Changing a minibinder against an HNH nuclease domain-containing protein

The target is an HNH nuclease domain-containing protein.

Target sequence: MINYIELFSYRDGEIFYKLAPKRKPGLLGLSAGTKRNDGYVIVKINGERFYRHRIIWTMFNGSIPGGKVIDHINGIAGDDRIENLRLADTIINAKNQKKNSKNSSGFNGVNLYRNGKWRVSSGNTHIGYYDSLDEAVKAREEFNMKNGFTWRHGK

Starting binder sequence: MSVIEEFASAPDFEEIMELLNEYSLALESEEQVAGNAEFLKQVAEAIAEKPDGRERGIARLEKWKELMEENGKMPPLHRRLLEVLKAQ

The two are predicted to dock like this:
């Protein structure tokens, strides 16, 4: 297995050569990888092609388990920040299971809005915007208590 | 299901870490994370309930810190969780 931590440093979703390939010493300190038209970034190591997001995942979290791939949480290939990466089932596994559509929070009526704000709703009613997830969830619970709603209504 | 209940019901350590990443994309600033201290304590408790969870969490997040700190960009949520885990 290639030791990516010895080869690369990490910064904001990019990796940079700590050790240049013997045939290309001028790469030292430069960002590794070439962006494909679909947004994925490809890094060549010893003539073999690797996805940058998989390199980054491995640097931070170790080997990728069999049956899993690395997915982009926000859906933007090439945004390879480690916090935007997650393990996901292979396409074959996803094809055999209906993917549940969920908001970015995974909580009914509490949705990521913009720039770290949370939009809260219950049924058809917009409750407000909150700067913390805890405040947002609490606000929804308080609204539902006052109006006879529960989290189980899914609105 | 509340945010806290989602973490408490996660089946394993890796699923907790995946949820943390999702929330980190939403809570990007130090200010936002500071306003969620109780949430972080509950996440740390959920981690501690998994086999070797506290030690695995610290090891994972210290590796993140090591790889990122010289370049200054560890996500605030992950950095704060590391502090909470180590304080236990």
């Amino acid at each position: 297995m290639i030791n990516y931590i010895e080869l690369f440093s990490y910064r904001d979703g990019e990796i940079f050569y700590k050790l240049a390939p013997k045939r290309k010493p001028g790469l030292l300190g430069l960002s590794a990888g070439t962006k494909r038209n679909d947004g994925y970034v490809i890094v060549k190591i010893n003539g073999e092609r690797f996805y940058r997001h998989r390199i980054i995942w491995t640097m931070f979290n170790g080997s990728i388990p069999g049956g899993k791939v690395i997915d982009h949480i926000n859906g933007i290939a090439g945004d390879d920040r480690i916090e935007n990466l997650r393990l996901a089932d292979t396409i074959i596994n996803a094809k055999n299971q209906k993917k549940n559509s969920k908001n970015s929070s995974g909580f009914n009526g509490v949705n990521l809005y913009r720039n770290g704000k949370w939009r809260v709703s219950s049924g058809n009613t917009h409750i407000g915007y909150y700067d913390s997830l805890d405040e947002a969830v609490k606000a929804r619970e308080e609204f539902n208590m006052k109006n006879g709603f529960t989290w189980r209504h899914g609105k | 299901m509340s945010v806290i209940e989602e973490f408490a019901s996660a089946p394993d350590f890796e699923e907790i870490m995946e949820l943390l990443n999702e929330y980190s994309l939403a809570l990007e600033s130090e200010e936002q994370v500071a306003g969620n201290a109780e949430f972080l304590k509950q996440v740390a408790e959920a981690i501690a309930e998994k086999p070797d969870g506290r030690e695995r969490g610290i090891a994972r997040l210290e590796k993140w810190k090591e790889l990122m700190e010289e370049n200054g960009k560890m996500p605030p949520l992950h950095r704060r969780l590391l502090e909470v885990l180590k304080a236990q």

All structures and changes in binding described here are computed predictions, not measurements.

What does the binder change N71D do, at a loop residue that only grazes target Y10 and R11?

Result: The variant ranks about the same as the starting design, which remains the reference, the best design so far. D71 forms a salt bridge with target R11, but a charge pair on a loop may gain little over contact with water.

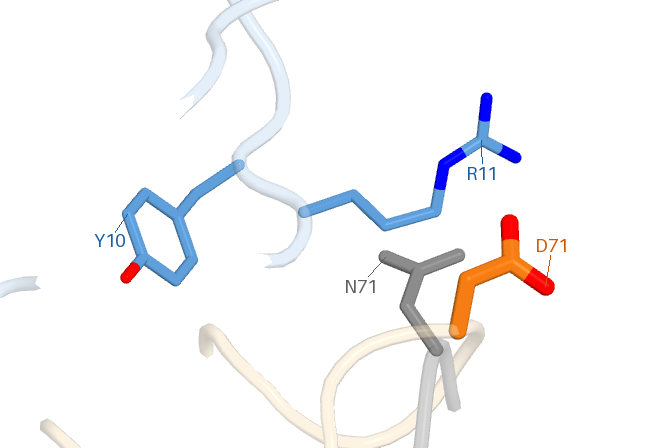
N71D near target Y10 and R11, with the old side chain gray, the new one orange and target residues blue. In every panel, a dashed line is a polar contact in that particular model; some don't hold up in repeat predictions, and the text doesn't count them.

Binder L25, in helix 2, rests against target I73, E83 and N84. How does L25M fare?

Result: Predicted affinity is essentially unchanged. The binder shifts, and methionine keeps those partners while also reaching target N74 and R81. One aliphatic side chain seems able to stand in for the other.

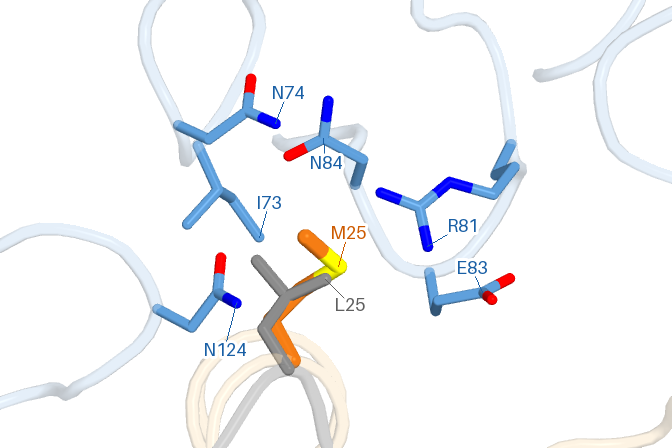
L25M among target I73, N74, R81, E83, N84 and N124, with the old binder laid onto the new pose.

In helix 3, binder Q32 hydrogen-bonds to the backbone of target G116, and in helix 4, R60 lies against target N61. What comes of Q32E+R60L?

Result: It ranks far worse. The binder can no longer be placed reliably on the target, so no contacts explain the drop, and neither change can be singled out.

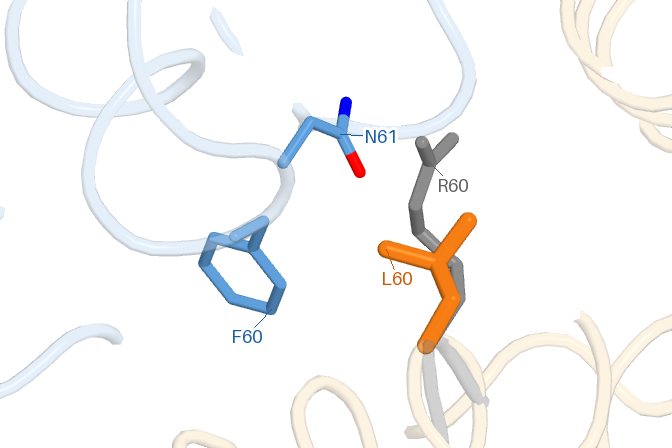
R60L near target F60 and N61, with the variant laid onto the earlier pose.

What about N36E+R60M, which alters the same neighbor of target N61 along with a helix 3 residue that brushes target S132 and D134?

Result: It ranks level with the reference. E36 has no lasting partner, and M60 only skims target N61. In the shifted pose, binder N21 and W64 lose hydrogen bonds while W64 gains contact with target E83, which may partly compensate.

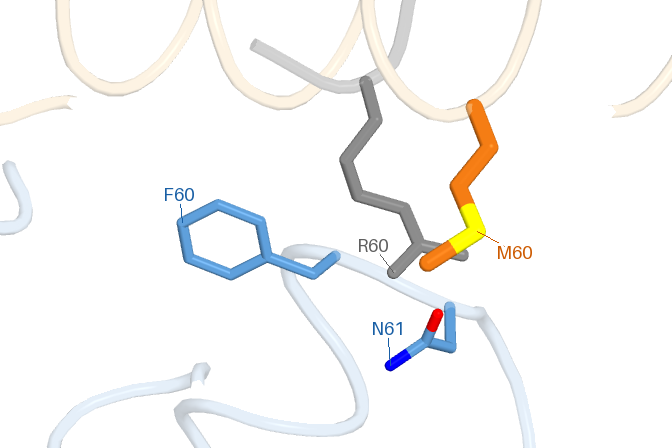
R60M beside target F60 and N61.

Binder E22, in helix 2, touches target I73 and forms a salt bridge with target R86. What happens with E22D, which keeps the charge?

Result: Predicted affinity is far lower, and no dependable pose emerges. Aspartate is one carbon shorter, which suggests that reach matters here and negative charge alone is insufficient.

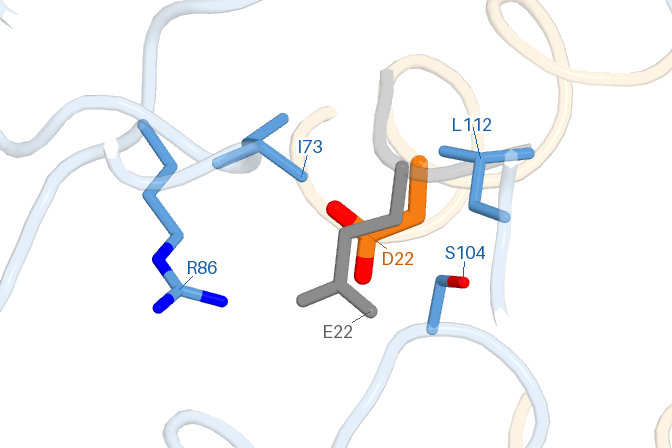
E22D with target I73, R86, S104 and L112.

Binder A26, in helix 2, sits against target L112 and W118, while K63, in helix 4, lightly meets target I5, M59 and F60. Where does A26K+K63R land?

Result: It ranks better and becomes the reference, so both changes carry forward. The pose moves, leaving K26 without a stable partner. R63 hydrogen-bonds to the backbone of target M59 and lies against target F60, and binder E14 now meets target L87. Arginine's flat, hydrogen-donating tip plausibly suits a backbone carbonyl beside an aromatic ring, though neither change is tested alone.

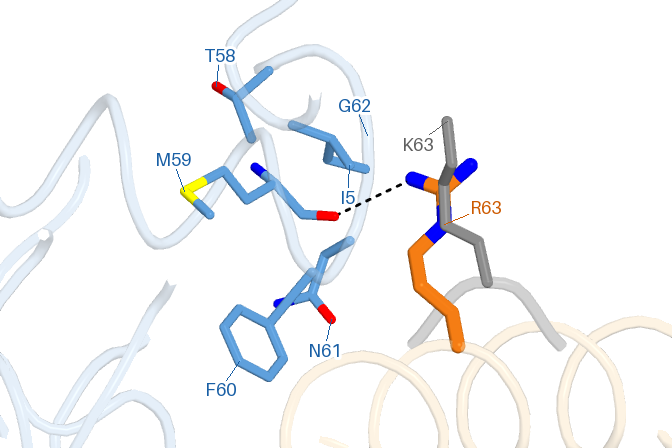
K63R with target I5, T58, M59, F60, N61 and G62.

Binder E18, in helix 2, contacts target R86. Binder W64, in helix 4, presses on target F60 and I82 and hydrogen-bonds to target N61. What follows from E18K+W64Y?

Result: The pair ranks far worse. Y64 retains tryptophan's partners, but K18 puts positive charge beside target R86, and binder L25 loses target N84 as the pose shifts. Repulsion is a likely cause, although the smaller ring could also contribute.

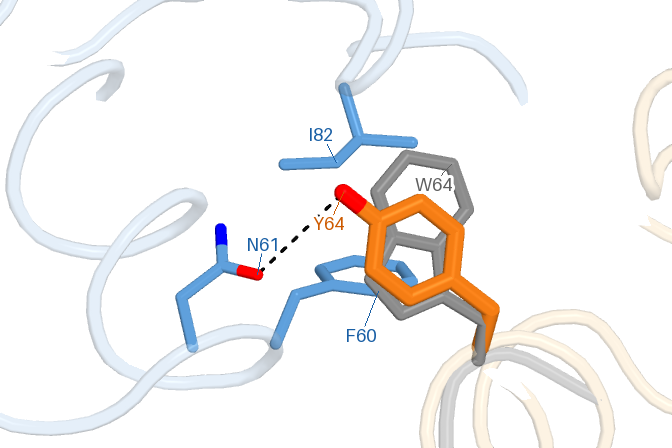
W64Y against target F60, N61 and I82, with the old binder laid onto the new pose.

Does S2E matter, at a loop position with no persistent target contact?

Result: Predicted affinity stays about the same. The binder repositions so that E2 meets target F107, M1 meets target D134, and I4 meets target S105 and L133. These contacts near the binder's terminus apparently add little.

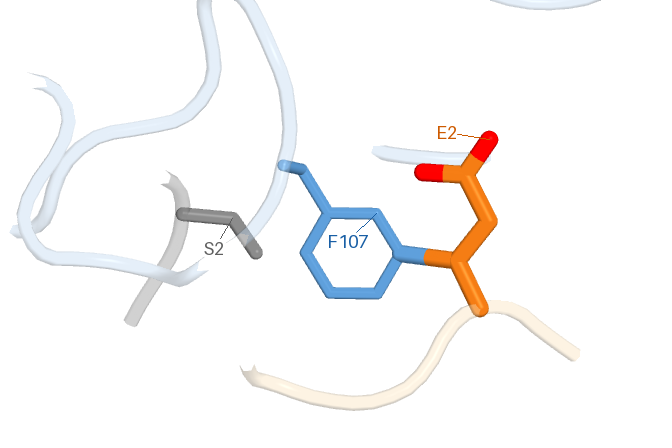
S2E near target F107, with the old binder laid onto the new pose.

Binder M68, in a loop, nestles against target Y10 and F60. How does M68L compare?

Result: It ranks far worse. Leucine touches the same rings, while binder E22 loses target I73. The local contacts do not explain so large a drop; perhaps the shorter, branched side chain fits the rings less closely.

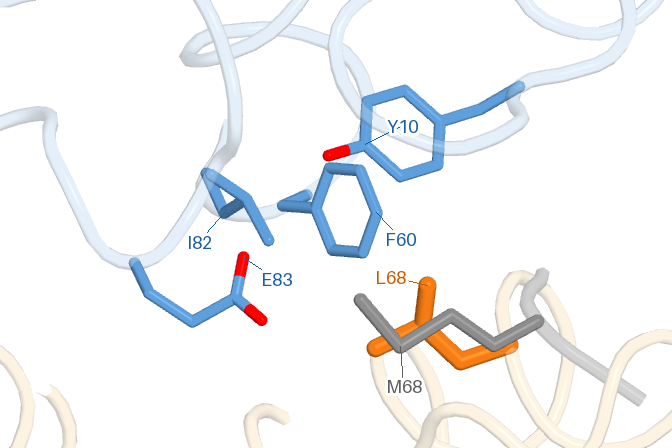
M68L with target Y10, F60, I82 and E83.

What if W64R replaces the binder ring that meets target F60, I82 and N61?

Result: Predicted affinity is much lower. Arginine still reaches target F60 and I82 but loses the hydrogen bond to target N61. Binder M68 gains target I82, while binder E14, N21 and E22 all lose interactions. A charged side chain is probably a poor substitute for a broad ring on this hydrophobic patch.

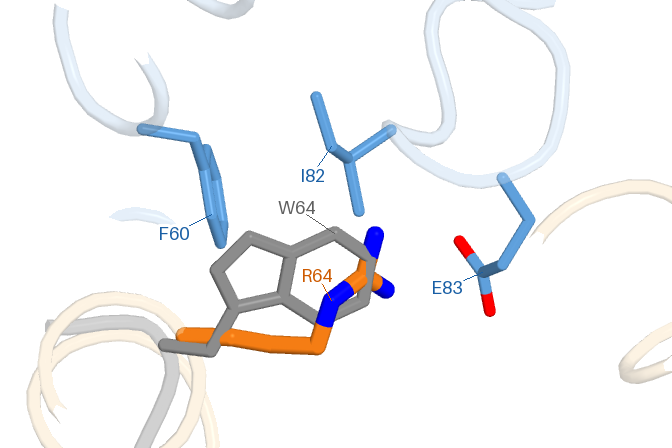
W64R near target F60, I82 and E83, with the old binder laid onto the new pose.

E18S puts a small, neutral side chain where glutamate touches target R86. What is the effect?

Result: The ranking hardly moves. S18 contacts target L87 and hydrogen-bonds to its backbone. The shifted binder gains other polar links, including a salt bridge from E15 to target K68, but E14 leaves target L87 and R63 leaves target F60. Gains and losses may cancel.

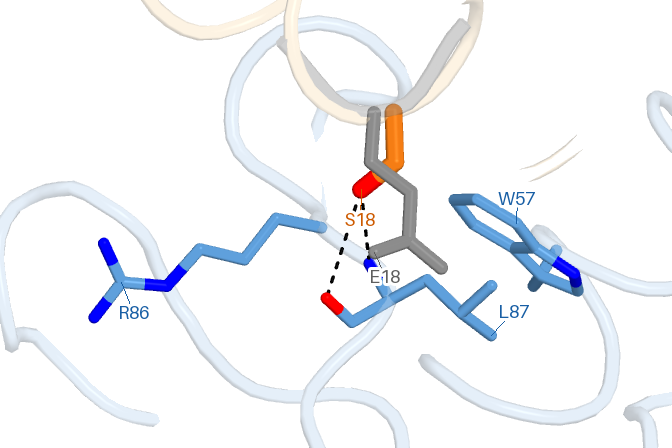
E18S with target W57, R86 and L87, with the old binder laid onto the new pose.

How does the site formed by target I73, E83 and N84 respond when L25Y swaps its leucine partner for a ring?

Result: The variant ranks far worse. Y25 keeps only target E83, and binder E14, E18 and N21 lose contacts, although binder K73 gains a salt bridge to target D12. Since flexible methionine is tolerated, the bulky, rigid ring probably displaces helix 2.

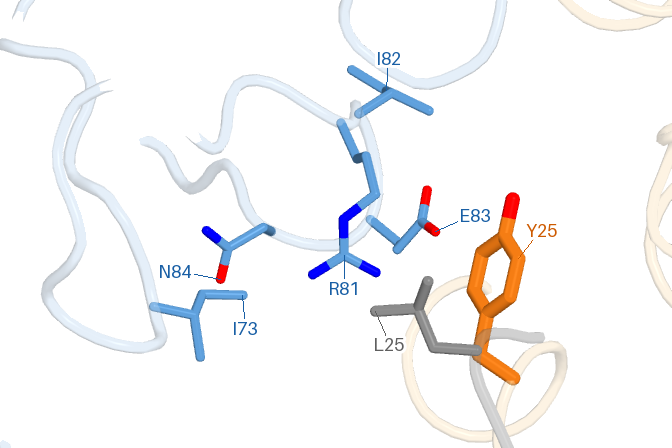
L25Y among target I73, R81, I82, E83 and N84.

In the reference, binder R60 both touches and hydrogen-bonds to target N61. What does R60Y do?

Result: Predicted affinity is far lower. Tyrosine scarcely reaches target N61. Binder N71 gains a hydrogen bond to target S9, but N21 loses its bond to target L85 and E22 its salt bridge to target R86. Methionine was tolerated in an earlier pair despite similarly faint contact, so the ring's effect on the pose may be the problem.

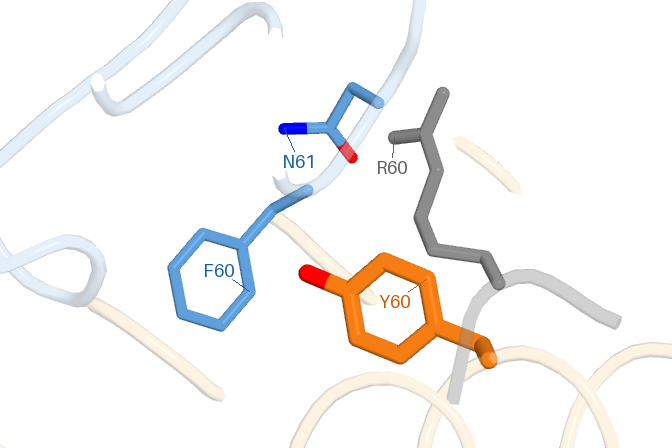
R60Y beside target F60 and N61.

Binder D12 lies in a loop without a regular partner, while E22 engages target I73 and R86. What should we expect of D12W+E22K?

Result: It ranks much worse. Neither new residue holds on to the target, and binder P75 loses target E83 as the pose changes. Reversing the charge near target R86 is the likelier cause, but D12W cannot be excluded.

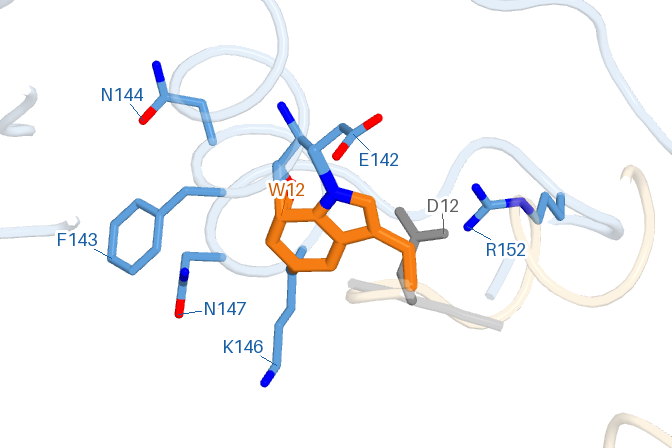
D12W with target E142, F143, N144, K146, N147 and R152, with the old binder laid onto the new pose.

What happens when E18N replaces the acid touching target R86 with a shorter, neutral amide?

Result: Predicted affinity is higher, and E18N joins A26K+K63R in the reference. N18 stays against target R86 and hydrogen-bonds to the backbone of target L87, while binder N21 adds a bond to the backbone of target I82. Binder E22 loses its salt bridge, and N71 loses target R11. Serine also made these backbone bonds, so asparagine's advantage may lie in making them while preserving the pose and the contact with target R86.

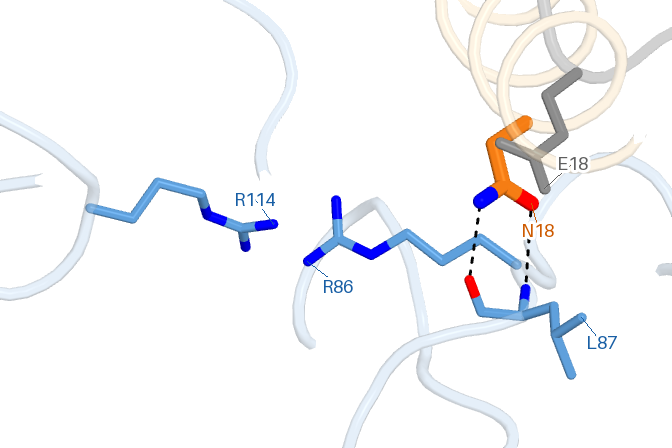
E18N near target R86, L87 and R114.

Binder N21, in helix 2, now bonds to the backbones of target I82 and L85 and touches target E83, while E22 leans on target I73. How does N21F+E22A perform?

Result: It ranks far worse. F21 meets target W57 and I82, but its ring cannot make those hydrogen bonds, and A22 loses touch. Helix 4 gains contacts in the altered pose, while binder E14 and N18 lose theirs. Disruption of helix 2's polar network is a plausible reason, with either change possibly responsible.

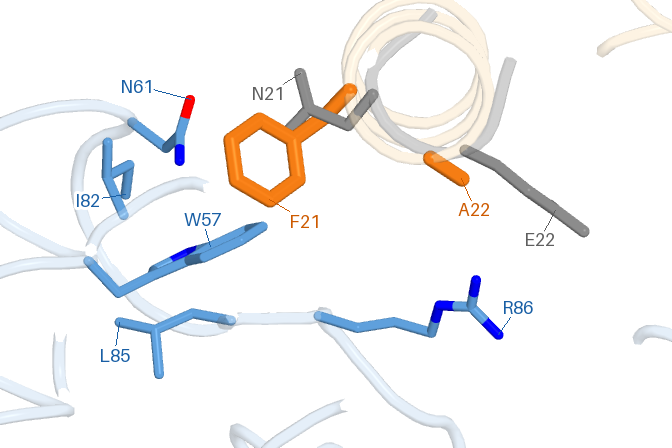
N21F+E22A with target W57, N61, I82, L85 and R86, with the old binder laid onto the new pose.

What does M68F bring to the binder position facing target Y10 and F60?

Result: Predicted affinity is about equal, so methionine stays. With a shift in pose, F68 contacts both rings and adds target I82. Phenylalanine and methionine may share a reach that leucine lacks.

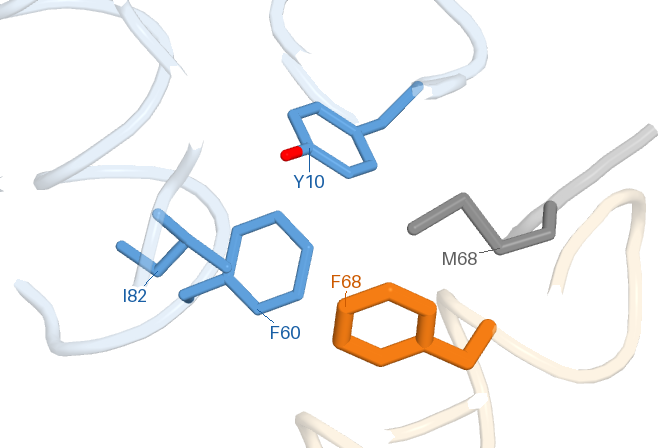
M68F against target Y10, F60 and I82.

Binder loop residues E69 and E70 have no consistent target partners. What is the outcome of E69Y+E70D?

Result: It ranks about the same and is not kept. The pose shifts and binder N71 regains target R11, but neither new side chain engages the target, which probably explains the indifference.

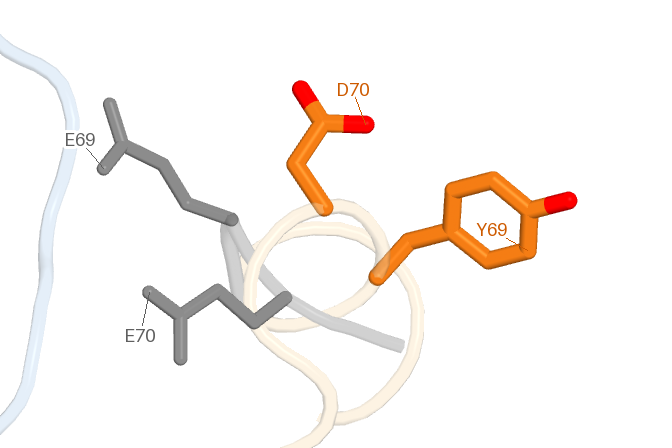
E69Y+E70D, with the old binder laid onto the new pose and no target residue close enough to draw.

The best design overall is A26K+K63R+E18N, which ranks far better than the start and has a confidently predicted interface.

Final binder sequence: MSVIEEFASAPDFEEIMNLLNEYSLKLESEEQVAGNAEFLKQVAEAIAEKPDGRERGIARLERWKELMEENGKMPPLHRRLLEVLKAQ

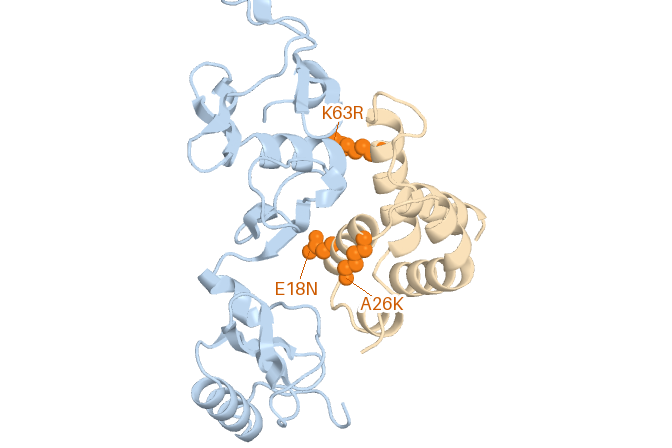
The whole final complex, with the target pale blue, the binder pale orange and side chains that differ from the start as orange spheres.

What, then, does this target want? The predictions favor a binder that covers the hydrophobic patch around target F60 and hydrogen-bonds to the nearby backbone. On binder helix 4, that means tryptophan at 64 against target F60 and I82, leucine at 67 against target I5, M59 and F60, and arginines at 60 and 63 bonding to target N61 and the backbone of target M59. In the following loop, methionine or phenylalanine suits position 68, and P75 rests on target E83.

On binder helix 2, the predictions favor asparagines at 18 and 21 for the backbones of target L87, I82 and L85, with E14 alongside target L87. Position 22 does best with glutamate, long enough to reach target I73 even without its salt bridge, and position 25 takes leucine or methionine.

They disfavor aspartate at binder position 22, tyrosine at 25 or 60, arginine at 64 and leucine at 68. Lysine near target R86 and phenylalanine at binder position 21 also look risky, though that evidence comes from paired changes. Extra contacts at the binder's terminus or at position 71 bring no clear gain in predicted affinity.